Scientist: The target is a cupin from Dehalogenimonas etheniformans.

Target sequence: MTNEILHKSFKTPDQTMTPPNTKVEIVKLGDYTFTKYTFQPGWRWSKDIKPIMKTDFDQVPHVAYQISGRMVIKLAQGKEVEVGPDEPNIVPAGHDAWVIGNEPAVYLTVEMGTKG

Starting nanobody, numbered sequentially: QVQLQESGGGLVQAGGSLRLSCAASERTIRGFTIGWFRQAPGREREFLAQINGFVGVTYYAESVKDRTTISRDNAKNTVYLEMNNLNADDTGIYFCAAKLGYFGTVTGGADYWGQGTQVTVSS

Co-folded model of the target and the binder:
């Protein structure tokens, strides 16, 4: 942990990537990674990301905040939840997800490193 | 839960090369960032390199980047570390480590660690 205030705008991210129908912007501040996803209408993990990941479901859990747009998150066991703007959410491993409506969904995740 | 197993350590002559493997099981490495660290006796654990399993982006410690390569084979669920021009200062236990997430890093901390493999560089 630093004794300084760390801050950085997503207007100047440390890294940008464009997986299918997605823009990913990454900001690293000390031990934390902030990742902002912009998912286009029609995006679905099982359509757009599964061919790369080669798993039946997304096995990466999320601690997240929905900035804008709407999405459905569906667990492997079948339960679905719709998330919308201004909603924090915690998503366990083993899910699919997709954008609903005609607007992009903007989704923020935060990851912290653990002490070894 | 991912399990990590290092291999490829042992005795190496100065000026030689090492190639270490980190085989992952239980889960695909595509959802992790995998890195290598080493620790000599009486010293702090030192970061060497990392590779992102999702997209393959690499990052190297400045002290070793000119002689070190990290790579992955997602089909074999394995990450490799190659280091050339070894010297006595390279002696230590080499660990692989994993951080869960599409875009995480191991330098701020890792979720999982292997047991380590000893590399000894002889004069």
């Amino acid at each position: 942990m630093t004794n300084e205030i760390l801050h950085k705008s997503f207007k100047t991210p440390d890294q940008t990537m464009t997986p299918p129908n997605t823009k990913v912007e990454i900001v690293k501040l000390g031990d934390y990674t902030f990742t902002k996803y912009t998912f286009q209408p029609g995006w679905r993990w099982s359509k757009d990301i599964k061919p790369i990941m080669k798993t039946d479901f997304d096995q990466v859990p999320h601690v997240a905040y929905q900035i804008s747009g709407r999405m459905v998150i569906k667990l492997a066991q079948g339960k679905e939840v719709e998330v919308g703007p201004d909603e924090p959410n915690i998503v366990p491993a083993g899910h699919d997800a997709w954008v609903i409506g005609n607007e992009p969904a903007v989704y923020l995740t935060v990851e912290m490193g653990t002490k070894g | 839960q991912v399990q990590l197993q290092e291999s490829g350590g042992g005795l190496v002559q100065a000026g030689g090369s090492l190639r270490l493997s980190c085989a992952a099981s239980e889960r695909t490495i595509r959802g992790f960032t995998i890195g290598w660290f080493r620790q000599a006796p009486g010293r702090e654990r030192e970061f060497l390199a990392q590779i992102n399993g999702f997209v393959g982006v690499t990052y190297y410690a400045e002290s070793v980047k000119d002689r070190t390569t990290i790579s992955r084979d997602n089909a074999k669920n394995t990450v490799y570390l190659e280091m050339n021009n070894l010297n006595a200062d390279d002696t230590g236990i080499y660990f692989c480590a994993a951080k869960l997430g599409y875009f995480g890093t191991v330098t701020g901390g890792a979720d999982y660690w292997g047991q380590g493999t000893q590399v000894t560089v002889s004069s």

Colleague: All structures and effects on binding here are computed, and none is tested experimentally.

Scientist: The first trial makes Y102F and G108L in the binder's CDR3. Y102 hydrogen-bonds to target W45 and D58 and lies against M53, V60 and H62, while G108 grazes target D31, G113 and T114. What happens?

Colleague: It ranks far worse, with no reliable placement on the target. Phenylalanine lacks the hydroxyl for hydrogen bonding and leucine may crowd the loop, so either could be responsible.

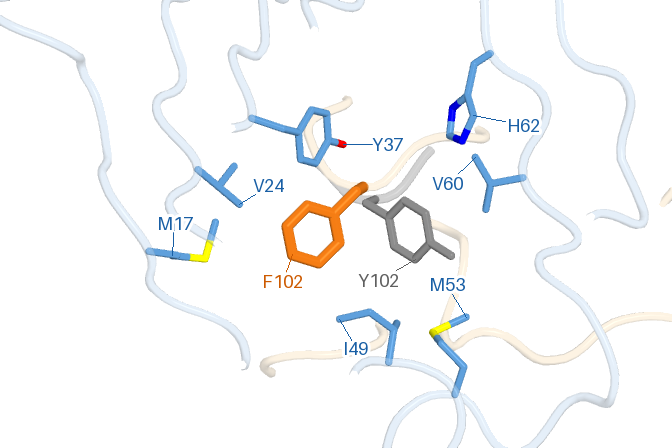
Y102F overlaid on the template's pose near target Y37, M53, V60 and H62, with the old side chain gray, the new one orange and target residues blue. Throughout, dashed lines are the polar contacts of just the one model drawn; the text counts only contacts that most of the models share.

Scientist: What about G31S in CDR1, with G108F and D111N in CDR3? Binder G31 skims target M53 and V60, G108 has its light contacts, and D111 just reaches target T114.

Colleague: That is expected to be a much weaker binder, and its pose is uncertain. A large ring may not fit at 108, though the other substitutions could contribute.

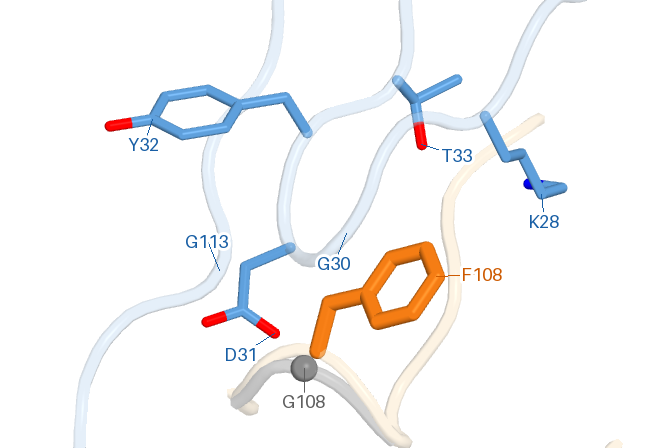
G108F overlaid on the template's pose near target K28, D31, T33 and G113.

Scientist: And G31P alone, at that same glycine beside target M53 and V60?

Colleague: It ranks worse. Proline rests against target M53 and binder L100 gains target V60, but binder R27 loses its hydrogen bond to the backbone of target Q59. Proline restricts the backbone, perhaps unhelpfully in this template.

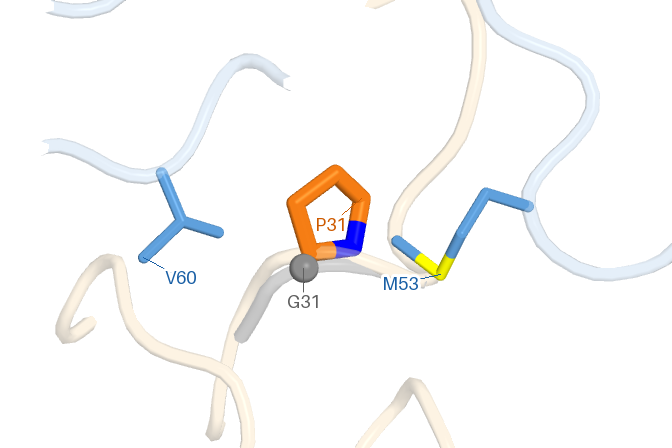
G31P beside target M53 and V60.

Scientist: Next come L100V and F103L in CDR3. L100 leans on target P61, and F103 covers target M17, V24, I26, T35 and Y37.

Colleague: The variant ranks far worse and has no dependable pose. Both side chains shrink, and I suspect leucine cannot cover that largely hydrophobic strand surface as the ring does, but neither change is isolated.

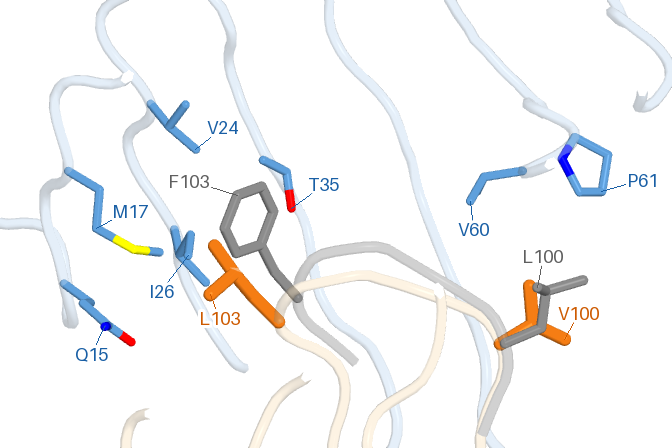
F103L and L100V overlaid on the template's pose near target M17, V24, I26, V60 and P61.

Scientist: In CDR2, F54 sits against the target's helical I49, I52 and M53. How does F54Y fare?

Colleague: It is expected to be a far weaker binder, with no convincing placement. The only addition is a hydroxyl, which suggests this greasy site lacks either room or a polar partner for it.

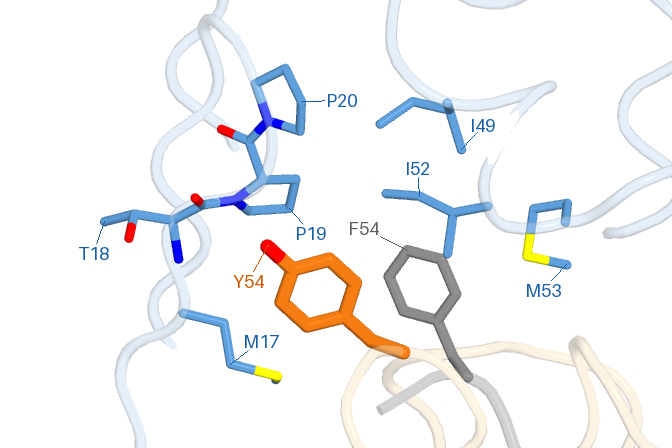
F54Y near target P19, I49, I52 and M53.

Scientist: Now R27T and G104S. Binder R27 bonds to the backbone of target Q59, and G104 brushes target E111.

Colleague: The ranking is about the same, so the template stays. T27 makes no lasting contact, and S104 still only brushes target E111. The arginine's bond looks dispensable, making its loss a doubtful explanation for the G31P result.

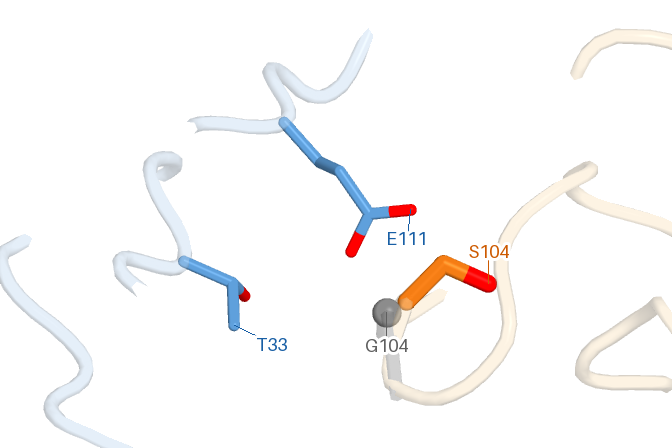
G104S near target T33 and E111.

Scientist: What of K99R, L100G and Y102W together in CDR3? K99 bonds to the backbone of target M112, L100 meets target P61, and Y102 bonds to target W45 and D58.

Colleague: They rank far worse, leaving the pose unresolved. Glycine removes a hydrophobic contact, tryptophan is bulkier and lacks the hydroxyl, and arginine has a broader tip. Any could matter.

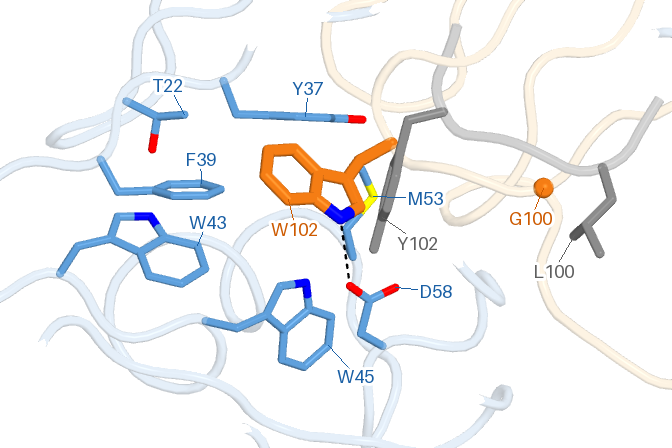
Y102W and L100G, with target Y37, W45, M53 and D58.

Scientist: Then V57L in CDR2 with L100I? V57 lightly touches target Q15, and L100 rests on target P61.

Colleague: This is expected to be a stronger binder and becomes the template. L57 lies against target Q15 and M17, I100 reaches V60 as well as P61, and binder K99 gains target G113. Better hydrophobic fit is plausible, though the credit can't be divided.

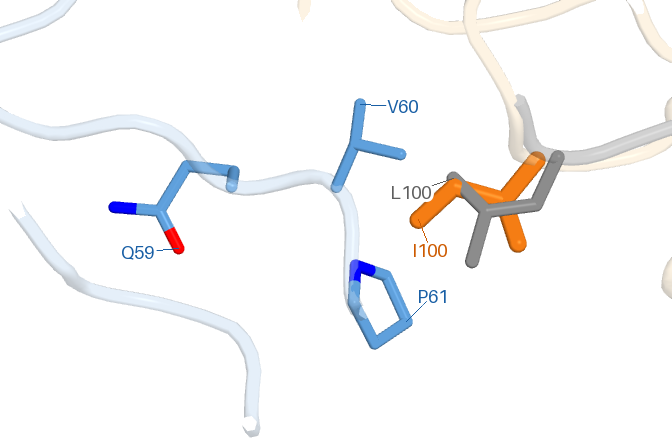
L100I beside target Q59, V60 and P61.

Scientist: Binder V55, also in CDR2, contacts target M17. What does V55L do?

Colleague: It ranks better and is carried forward. Leucine keeps target M17 and extends to P19, although binder F103 loses M17. The longer nonpolar side chain probably covers this patch more fully.

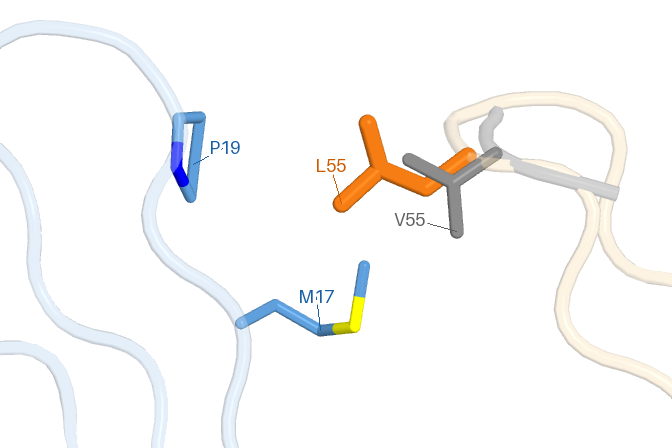
V55L with target M17 and P19.

Scientist: How about L57H and A110N? L57 lies on target Q15 and M17, while A110 in CDR3 now only grazes target T114.

Colleague: The pair ranks worse. Histidine hydrogen-bonds to target Q15 but gives up M17, which binder F103 regains, and N110 stays marginal. Binder residues 102 to 104 lose backbone bonds to target E111 and T33, which may outweigh the new bond.

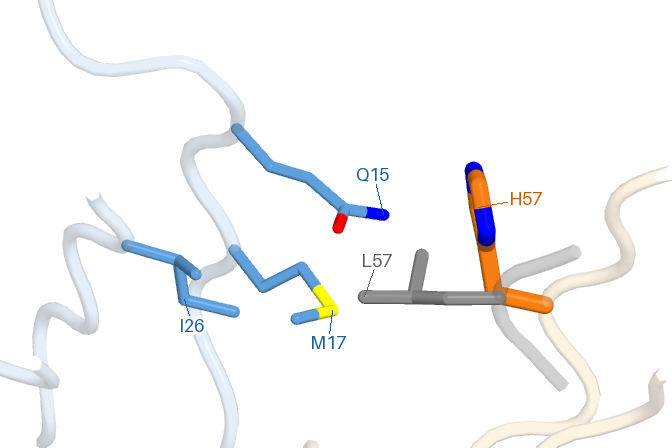
L57H near target Q15, M17 and I26.

Scientist: Consider Y102N with T105N in CDR3. Y102 has its usual contacts plus a backbone bond to target E111, and T105 rests against target D31.

Colleague: A much weaker binder is expected, with no trustworthy pose. Asparagine can hydrogen-bond but lacks tyrosine's reach and ring. Every replacement of Y102 so far fares badly, though always alongside other substitutions.

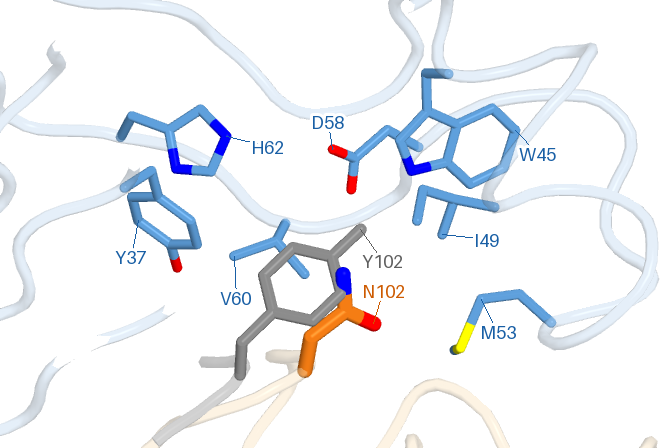
Y102N amid target W45, M53, D58, V60 and H62.

Scientist: And L57Y alone, replacing the leucine against target Q15 and M17?

Colleague: That ranks far worse. Tyrosine keeps only M17, which binder F103 also regains. Binder R30 loses target K54, and Y102 loses target H62 and its backbone bond to E111. The bulky ring seems to shift the other loops.

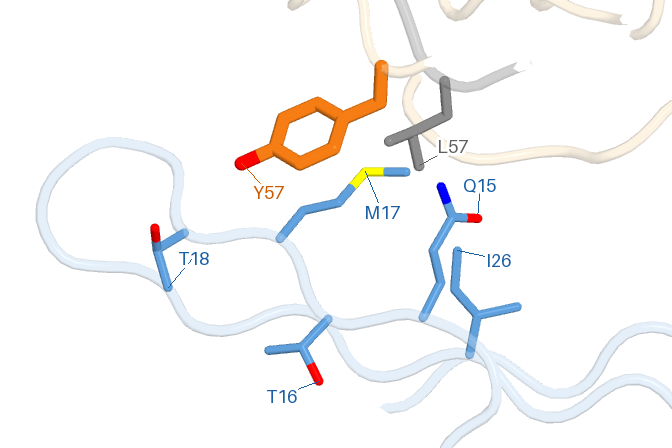
L57Y near target Q15, M17 and I26.

Scientist: What about R30K and I100L? R30 in CDR1 bonds to the backbone of target I52 and lies along M53 and K54. I100 contacts target P61.

Colleague: The result is expected to be a far weaker binder. K30 keeps the bond and M53 but loses K54, while L100 still meets P61. Such small contact changes don't explain so large a drop.

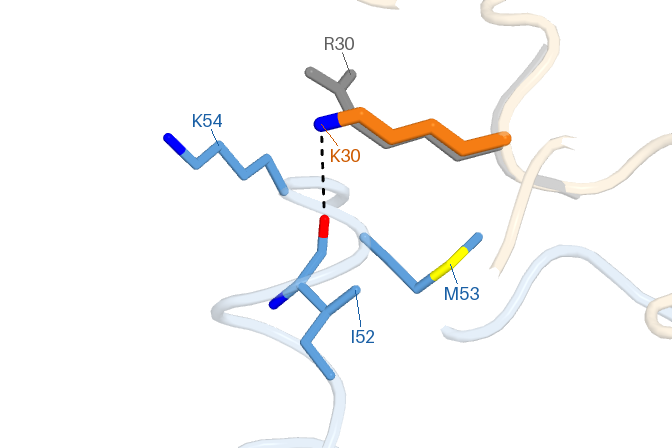
R30K beside target I52, M53 and K54.

Scientist: Take L55Y, L57M and K99L. L55 touches target M17 and P19, L57 touches target Q15 and M17, and K99 bonds to the backbone of target M112.

Colleague: This ranks far worse, and no clear pose emerges. Tyrosine may overfill the site at 55, and leucine cannot make lysine's side-chain bond, but the effects are entangled.

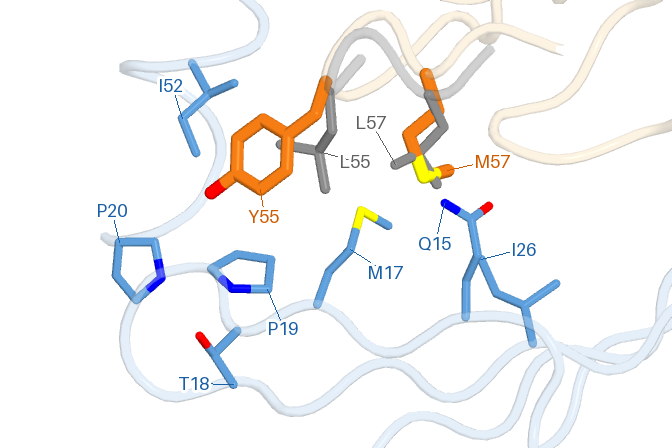
L55Y and L57M near target Q15, M17 and P19.

Scientist: And R30G, G31L and L57D? R30 contacts target I52, M53 and K54, G31 skims target M53 and V60, and L57 meets target Q15 and M17.

Colleague: They also rank far worse, without a credible placement. Removing arginine, enlarging residue 31 and putting a charge beside the target's methionine are all possible causes.

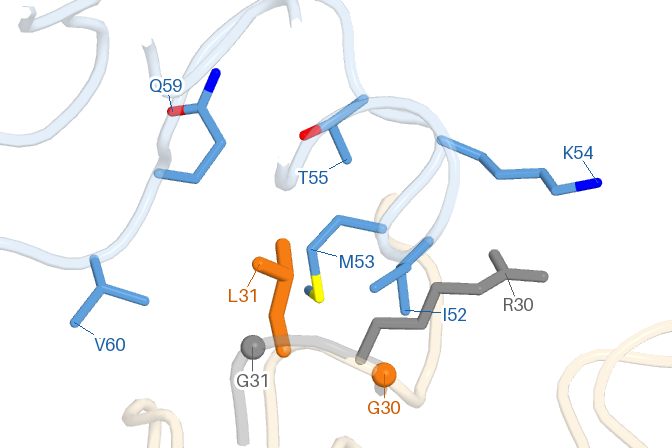
G31L and R30G near target I52, M53, K54 and V60.

Scientist: Now G31P comes with G108N and A110E. All the old contacts are light: G31 with target M53 and V60, G108 with target D31 and G113 to K115, and A110 with target T114.

Colleague: The combination ranks better and becomes the template. P31 contacts target M53 and Q59, N108 has no persistent contact, and E110 grazes T114. Binder T105 gains a hydrogen bond to target K28, while it and T107 lose target D31. Binder R30 also sits near the like charge of target K54. Since proline alone ranks worse in the starting design, its companions or the newer template probably make the difference.

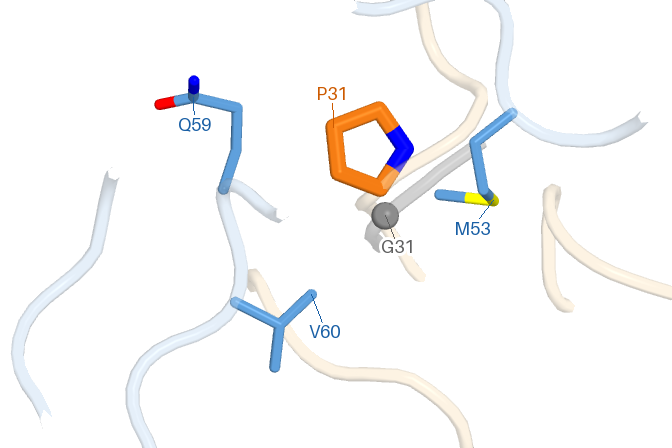
G31P with target M53, Q59 and V60.

Scientist: What do T33V and L57V give? Binder T33, in CDR1, has no consistent target contact, and L57 touches target Q15 and M17.

Colleague: The variant is expected to be a stronger binder and is kept. V33 stays off the target, and V57 holds only M17. Binder E110 gains a hydrogen bond to target T114, while P31 loses M53. The contacts don't settle why, but V33 might help position the loops. Valine's return also suggests that leucine at 57 isn't essential.

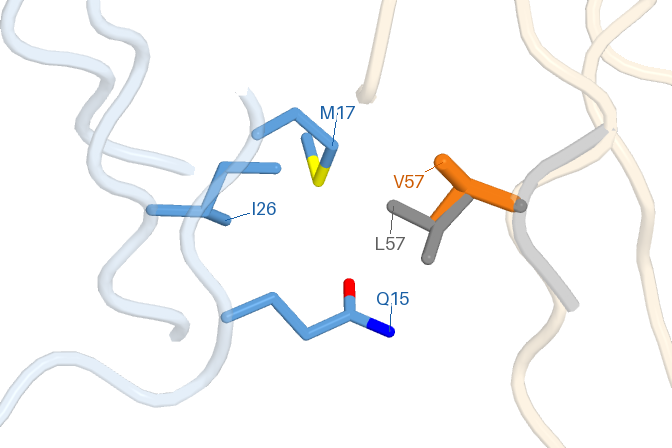
L57V near target Q15, M17 and I26.

Scientist: Which design is best overall?

Colleague: That last one. It carries G31P, T33V, V55L, L100I, G108N and A110E, ranks far better than the start, and has a confidently predicted interface.

Final sequence: QVQLQESGGGLVQAGGSLRLSCAASERTIRPFVIGWFRQAPGREREFLAQINGFLGVTYYAESVKDRTTISRDNAKNTVYLEMNNLNADDTGIYFCAAKIGYFGTVTNGEDYWGQGTQVTVSS

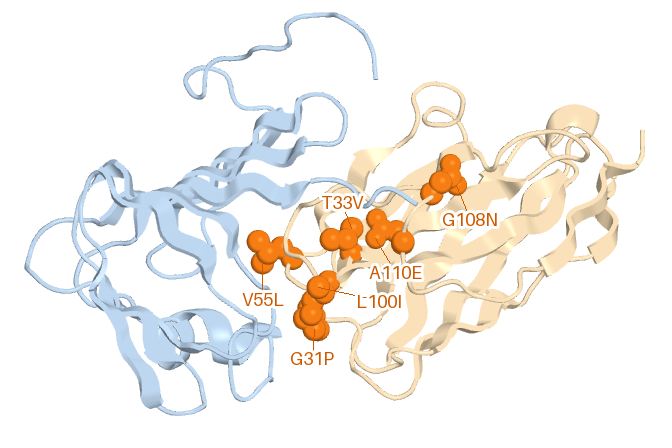
The final complex, with the target pale blue, the binder pale orange and side chains that differ from the start as orange spheres.

Scientist: So what does this target want from a binder?

Colleague: The predictions favor an aromatic core. Binder Y102 bonds to target W45 and D58 and lies against M53, V60 and H62. F103 covers target V24, I26, T35 and Y37, and F54 meets target P19, I49, I52 and M53. The backbone of binder residues 102 to 104 also bonds to target E111.

Around that core, they favor aliphatic side chains: leucine at 55 for target M17 and P19, valine or leucine at 57 for M17, and isoleucine at 100 near target V60. Binder K99, T105 and E110 supply hydrogen bonds to the target's M112 backbone, K28 and T114 respectively, and R30 is best kept along target M53 and K54.

The clearest things to avoid are tyrosine at 54 or 57, each unfavorable alone. Replacing Y102 or F103, or putting a large hydrophobe at 108, also looks risky, though that evidence comes only from combined substitutions. Proline at 31 is favored only in the right company.